The binder covered a largely hydrophobic surface of V-type H+-transporting ATPase subunit F, formed by several β-strands and the helices beside them. It was a 92-residue minibinder, and it met this surface with its second, fourth and fifth helices.

Target sequence: MKMYLISDNIDTLTGMRLAGVEGAVVHKREELKEELDKALADKTIGIILLTEKFGREFPEIIDNVKLERKLPLIVEIPDRHGTGRKPDFITSYVNEAIGLKL

Starting binder sequence: PKDELVEFILEEVKSPEDRRQLRRLAYEIFKKIGITPDMMKVFREAVKEVQKGDLKKGLEILEDYMIETGMYEAFSKLGGFLFVLWEVLKNQ

Structure prediction before any mutation:
């Protein structure tokens, strides 16, 4: 089973490649759609890791994948900006988990 | 049993603020997905791998269980937690 990262952050991708996970950096709706479609067509990919920003900004794309397919499994990861670790990324993720959409 | 799992998850987390936030996150996720004893057993095994630095193996353990049981929303939440835990441990 393979994993694939779709992120808006090159540092996240760099770190995941060192952990053995390939991926792509996208910034626009059309890029997200294209990379997601490619990943969905690859039956060896069982897990997609997705920056949660994309689920918030393009729910019509992400929710359709979840509704139409049982596989691959989608993991939403925190939004990160820059290279430094910030305590606030956990706080943001906790707040999303408390909210209705989580 | 949830309390014991949470304390196990936090064993390697050094920052008091990170421990507080991760504890809060864990309980909220467990409540939202309706975590069961079987899920807790599997999650404990996944956490062990993340504590060793192996996020990929941790996610694979969860995936195997979720495919067998069809608990895809629980996987998304628990997988997200494993990623956050891995990030915290990696950076301390």
């Amino acid at each position: 089973m393979k994993m694939y990262l779709i992120s808006d952050n090159i540092d996240t991708l760099t770190g995941m490649r060192l952990a053995g996970v390939e991926g792509a950096v996208v910034h626009k709706r059309e890029e997200l759609k294209e990379e997601l479609d490619k990943a969905l067509a690859d039956k060896t990919i069982g897990i997609i890791l997705l920056t949660e920003k994309f689920g918030r900004e393009f729910p019509e794309i992400i929710d359709n994948v979840k509704l139409e397919r049982k596989l691959p499994l989608i993991v939403e990861i925190p939004d990160r900006h820059g290279t430094g670790r910030k305590p606030d990324f956990i706080t943001s993720y906790v707040n999303e988990a408390i909210g209705l959409k989580l | 049993p949830k309390d014991e799992l949470v304390e196990f998850i936090l064993e390697e987390v050094k920052s008091p603020e990170d421990r507080r936030q991760l504890r809060r996150l864990a309980y909220e996720i467990f409540k939202k997905i309706g975590i069961t004893p079987d899920m807790m057993k599997v999650f404990r095994e996944a956490v062990k791998e993340v504590q060793k630095g192996d996020l990929k193996k941790g996610l694979e353990i969860l995936e195997d269980y979720m495919i067998e049981t069809g608990m895809y929303e629980a996987f998304s939440k628990l997988g997200g937690f494993l990623f956050v835990l891995w990030e915290v441990l990696k950076n301390q």

Every structure and binding effect described here was predicted by computation rather than measured. Each mutant was made from, and compared with, the current lead, meaning the best design up to that point.

F83I, in binder helix 5, was predicted to reduce affinity relative to the starting design. The phenylalanine had rested against target M16, I77 and P78, whereas the mutant could not be placed on the target with confidence. A shorter, β-branched side chain probably could not span these residues as the flat ring had.

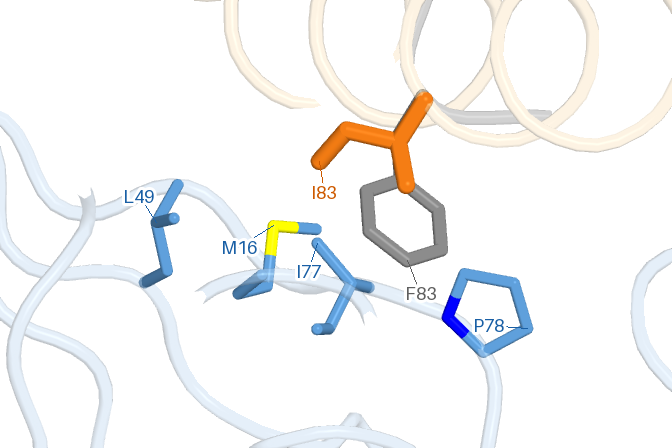
F83I beside target M16, L49, I77 and P78, with the old side chain gray, the new one orange and target residues blue. Only one of the repeated predictions is pictured each time, with dashes for its possible hydrogen bonds; only those that persist from model to model count as bonds in the text.

Next to the starting design, the E63F mutant was predicted to bind far better. In helix 4, glutamate had lain against target M1, I47 and L73; phenylalanine kept these neighbours and reached G46 and L71 as well. Replacing a carboxylate on this nonpolar patch plausibly removed the cost of burying a charge. Elsewhere, binder Q21 gained a hydrogen bond to target T91, although helix 5 lost some packing against target F89 and I90. This mutant became the current lead.

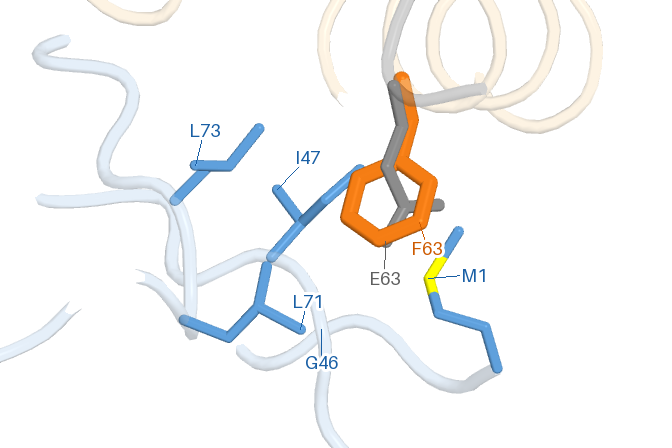
E63F with target M1, G46, I47, L71 and L73.

In silico, the affinity of the F75Y mutant declined sharply relative to the current lead. F75, in binder helix 5, had sat against target I47, L73 and V75, and no reliable complex emerged with tyrosine. The added hydroxyl may have found neither room nor a hydrogen-bonding partner among these aliphatic side chains.

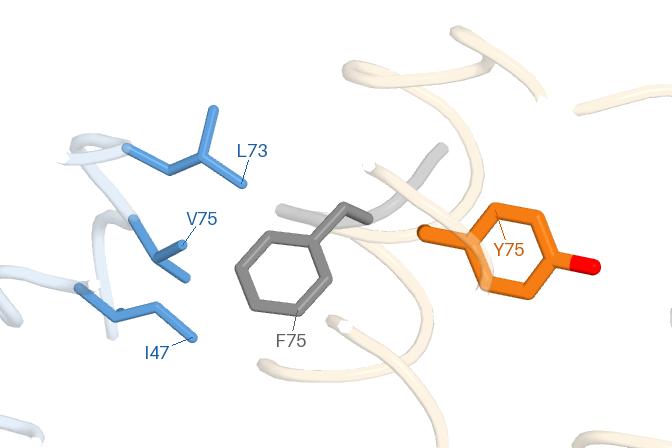
F75Y with target I47, L73 and V75.

The computed outcome of G80M was a less stable complex. The glycine in helix 5 had only grazed target V75, E76 and Y93. Methionine packed against Y93, but binder V84 lost target P78 and binder K56 lost target V21, suggesting that the extra bulk disturbed the surrounding fit.

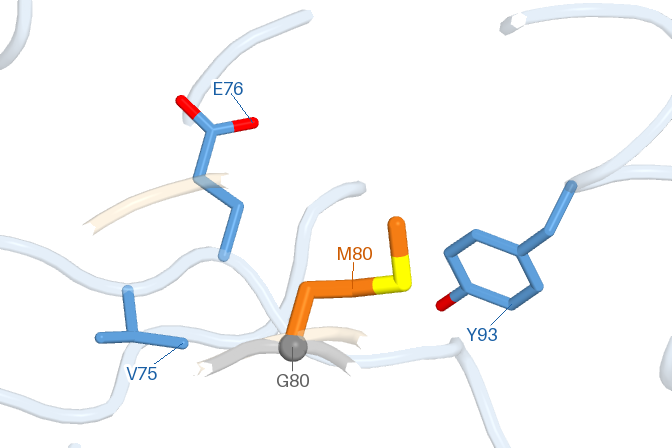
G80M with target V75, E76 and Y93.

With F83L, the binder was expected to grip the target much less well. The ring that had met target M16, I77 and P78 was gone, and the binding mode became uncertain. Since leucine lacks isoleucine's β-branch, loss of the aromatic ring was the likelier explanation for both results.

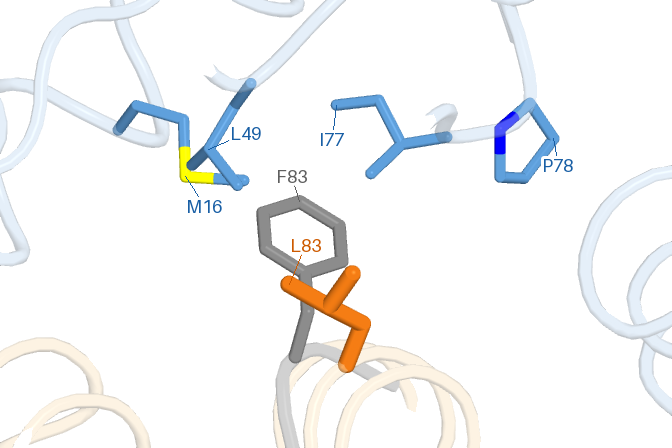
F83L with target M16, L49, I77 and P78.

For S76I, predicted binding worsened greatly. The serine, in helix 5, had formed a hydrogen bond to the backbone of target I74, and the mutant had no well-defined position on the target. Isoleucine's side chain cannot make that bond, and its bulk may also have crowded the strand.

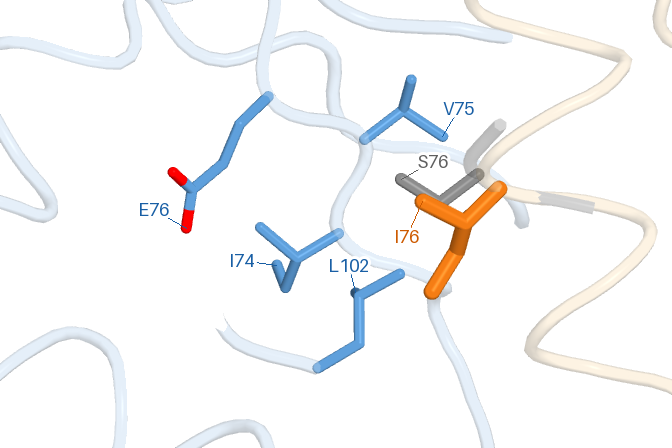
S76I with target I74, V75, E76 and L102.

K56E, compared with the current lead, was predicted to reduce affinity substantially. The lysine in helix 4 had touched target M3, G20 and V21. Glutamate lost G20, while binder E60 shifted from target M3 to M1. These small changes did not explain so large an effect, although a second negative charge one turn from E60 may have contributed.

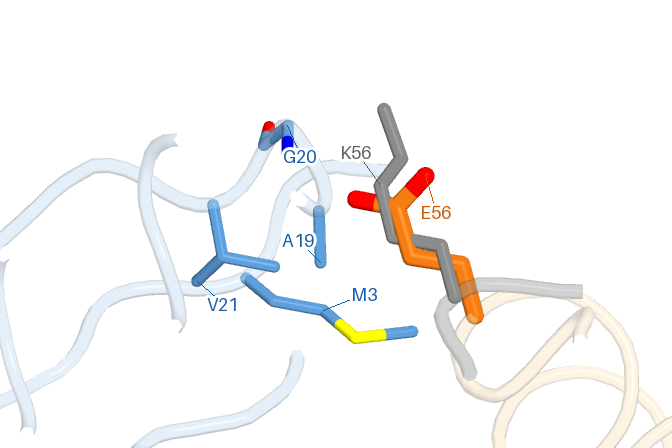
K56E with target M3, A19, G20 and V21.

The K56F mutant was modelled as binding far worse than the current lead. No dependable arrangement replaced the lysine's contacts with target M3, G20 and V21. As both an acid and an aromatic ring fared poorly, the position probably suited lysine's flexible reach, its positive charge, or both.

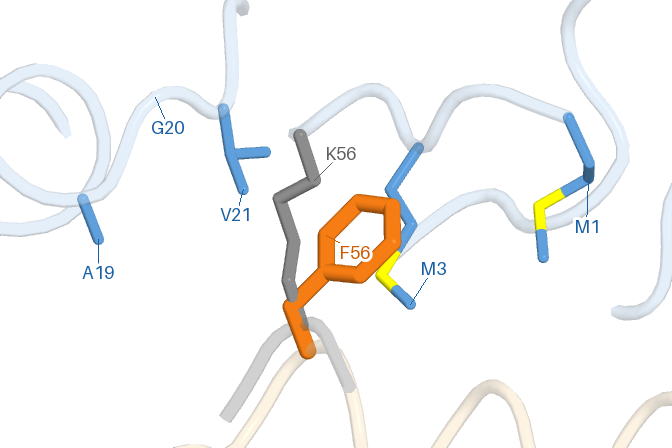
K56F with target M1, M3, A19, G20 and V21.

The computed affinity of the F75L mutant fell steeply. Where phenylalanine had engaged target I47, L73 and V75, leucine merely brushed L73, and binder F63 also lost its contact with that residue. New contacts elsewhere, including binder M66 against target L73, did not compensate. Together with F75Y, this implied a site suited to a large, wholly nonpolar ring.

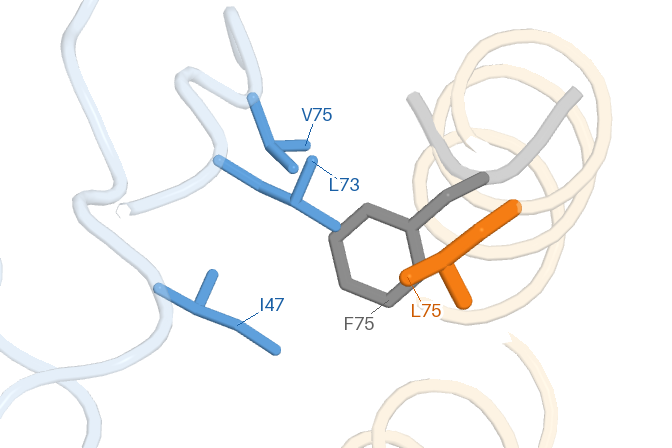
F75L with target I47, L73 and V75.

S76L was predicted to destabilize the complex severely. Like isoleucine, leucine removed the hydroxyl that had bonded to the backbone of target I74, and it yielded no trustworthy bound structure. The shared result pointed to a need for a small polar residue beside the strand.

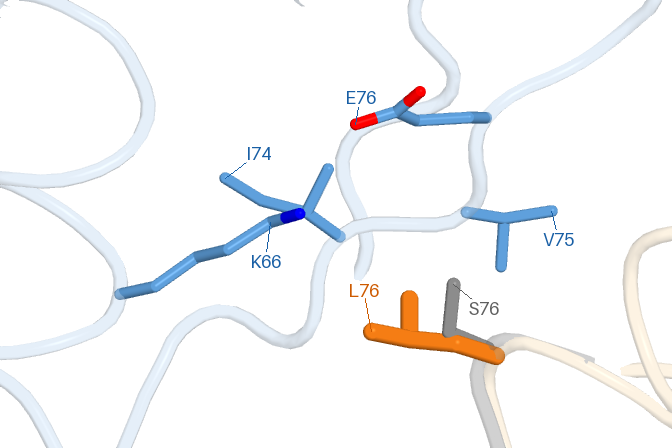
S76L, overlaid on the earlier design's pose, with target K66, I74, V75 and E76.

With L59R, the binder's modelled grip was far weaker. The leucine in helix 4 had packed against target M3, and the mutant's placement was uncertain. Arginine probably brought a bulky charged group into a nonpolar contact where it could not stay hydrated.

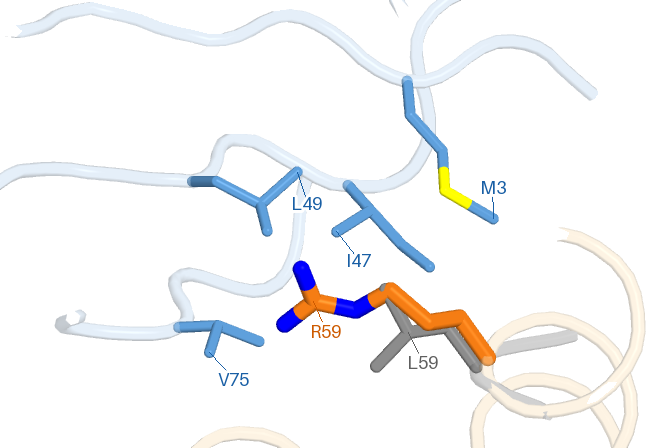
L59R, overlaid on the earlier design's pose, with target M3, I47, L49 and V75.

For L59K, computed binding worsened markedly. The leucine that met target M3 was again exchanged for a cation, and again no convincing complex resulted. Even a slimmer side chain with a long aliphatic stem apparently could not offset the cost of charge here.

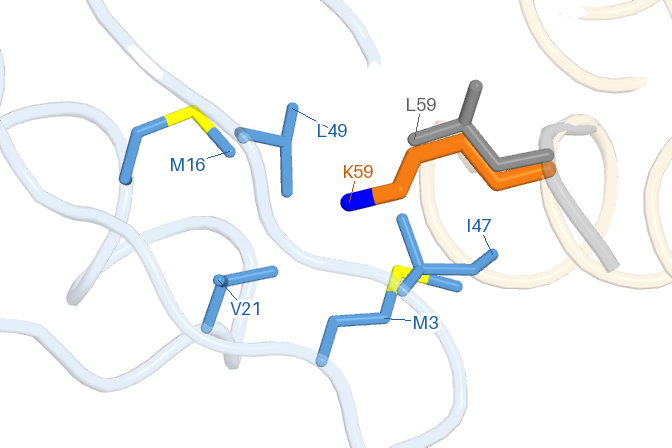
L59K, overlaid on the earlier design's pose, with target M3, M16, V21, I47 and L49.

M66A, compared with the current lead, was predicted to enhance affinity. The methionine in helix 4 had made no consistent contact with the target, and alanine only skimmed target L73. A salt bridge also appeared between binder D18 and target K86. The local contacts offered little explanation, though a smaller side chain may have let the helix settle more comfortably. The edit was carried forward with E63F.

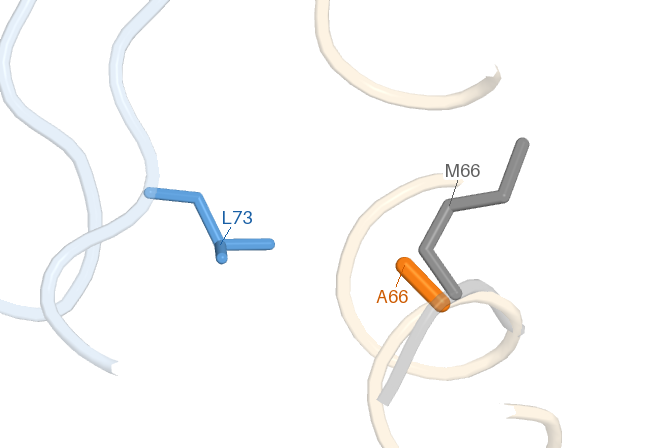
M66A with target L73.

Next to the current lead, the F83Y mutant was predicted to bind better. Tyrosine retained the ring's packing against target M16, I77 and P78, consistent with an aromatic preference, but no hydrogen bond was seen to account for the gain. Binder A66 now packed against target L73 and binder Y72 against target L71. Meanwhile, the D18 salt bridge disappeared, and binder F63 and F75 lost target L71 and I47, respectively. F83Y joined the current lead.

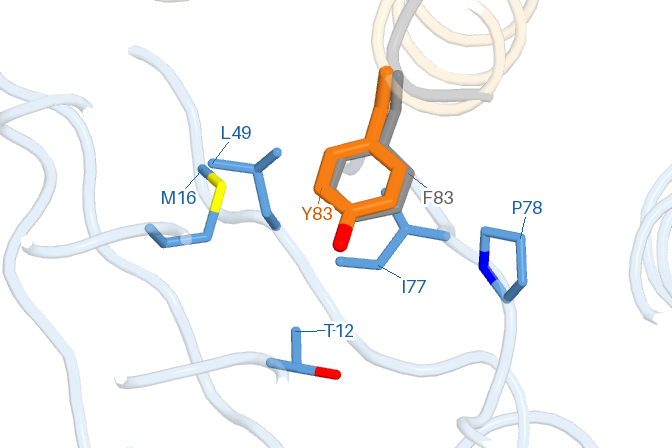
F83Y with target T12, M16, L49, I77 and P78.

In silico, the affinity of the F63L mutant was on par with the current lead. Leucine covered the same target residues as phenylalanine: M1, G46, I47 and L73. The earlier gain at this position therefore seemed to reflect hydrophobic character more than aromaticity. Phenylalanine was retained.

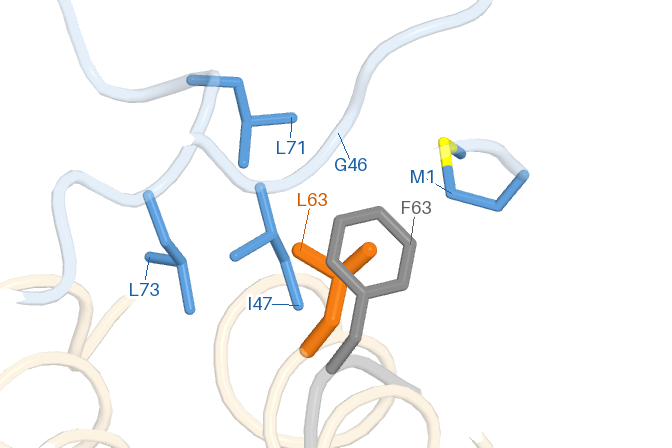
F63L with target M1, G46, I47, L71 and L73.

The predicted outcome of Y72I was a destabilized complex. The tyrosine in helix 5 had stretched across target K70, L71 and L73, of which isoleucine reached only L73. Binder F63 and F75 regained some packing, while binder A66 lost its hold on target L73. The shorter side chain presumably left too much of the target loop uncovered, and the edit was not kept.

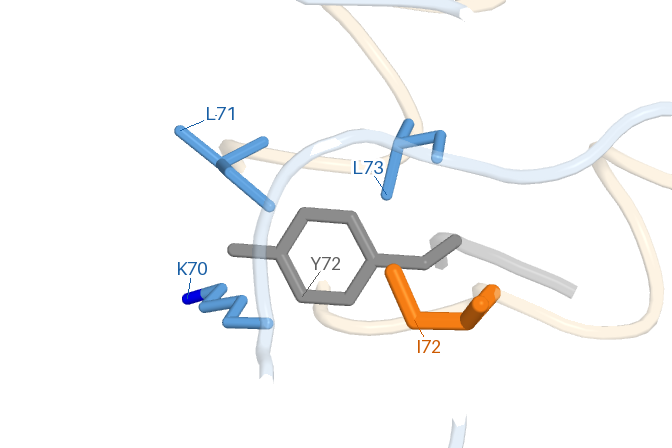
Y72I with target K70, L71 and L73.

The best design overall was E63F/M66A/F83Y, which had a confidently modelled interface and was predicted to bind far better than the starting design.

Final binder sequence: PKDELVEFILEEVKSPEDRRQLRRLAYEIFKKIGITPDMMKVFREAVKEVQKGDLKKGLEILFDYAIETGMYEAFSKLGGFLYVLWEVLKNQ

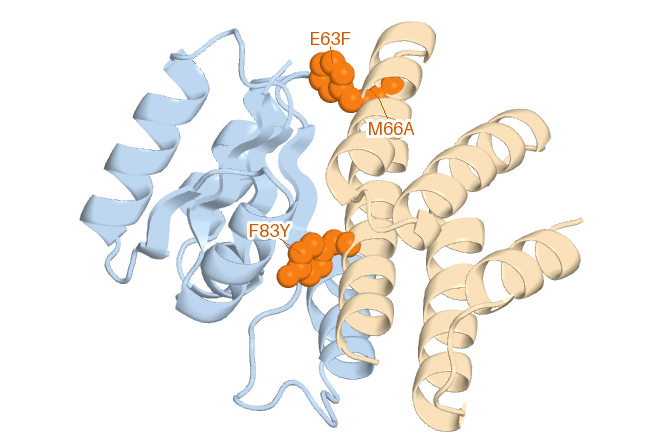
The final complex, with the target pale blue, the binder pale orange and the side chains of E63F/M66A/F83Y as orange spheres.

Taken together, the predictions favored a binder that laid nonpolar side chains from helices 4 and 5 across the target's strands. On the binder, this meant phenylalanine or leucine at 63, leucine at 59 and phenylalanine at 75, flanked by tyrosine at 72 and an aromatic ring, preferably tyrosine, at 83. They also favored serine at 76 for its bond to the target backbone, lysine at 56, and small residues at 66 and 80. Helix 2 packing against target I90, Y93 and V94, and the salt bridge from binder E87 to target R80, rounded out the interface but were not tested by edits. The choices to avoid were charge in the nonpolar contacts at 59 and 63, aliphatic replacements for the rings at 72, 75 and 83, a hydroxyl at 75, glutamate or phenylalanine at 56, and hydrophobic bulk at 76 or 80.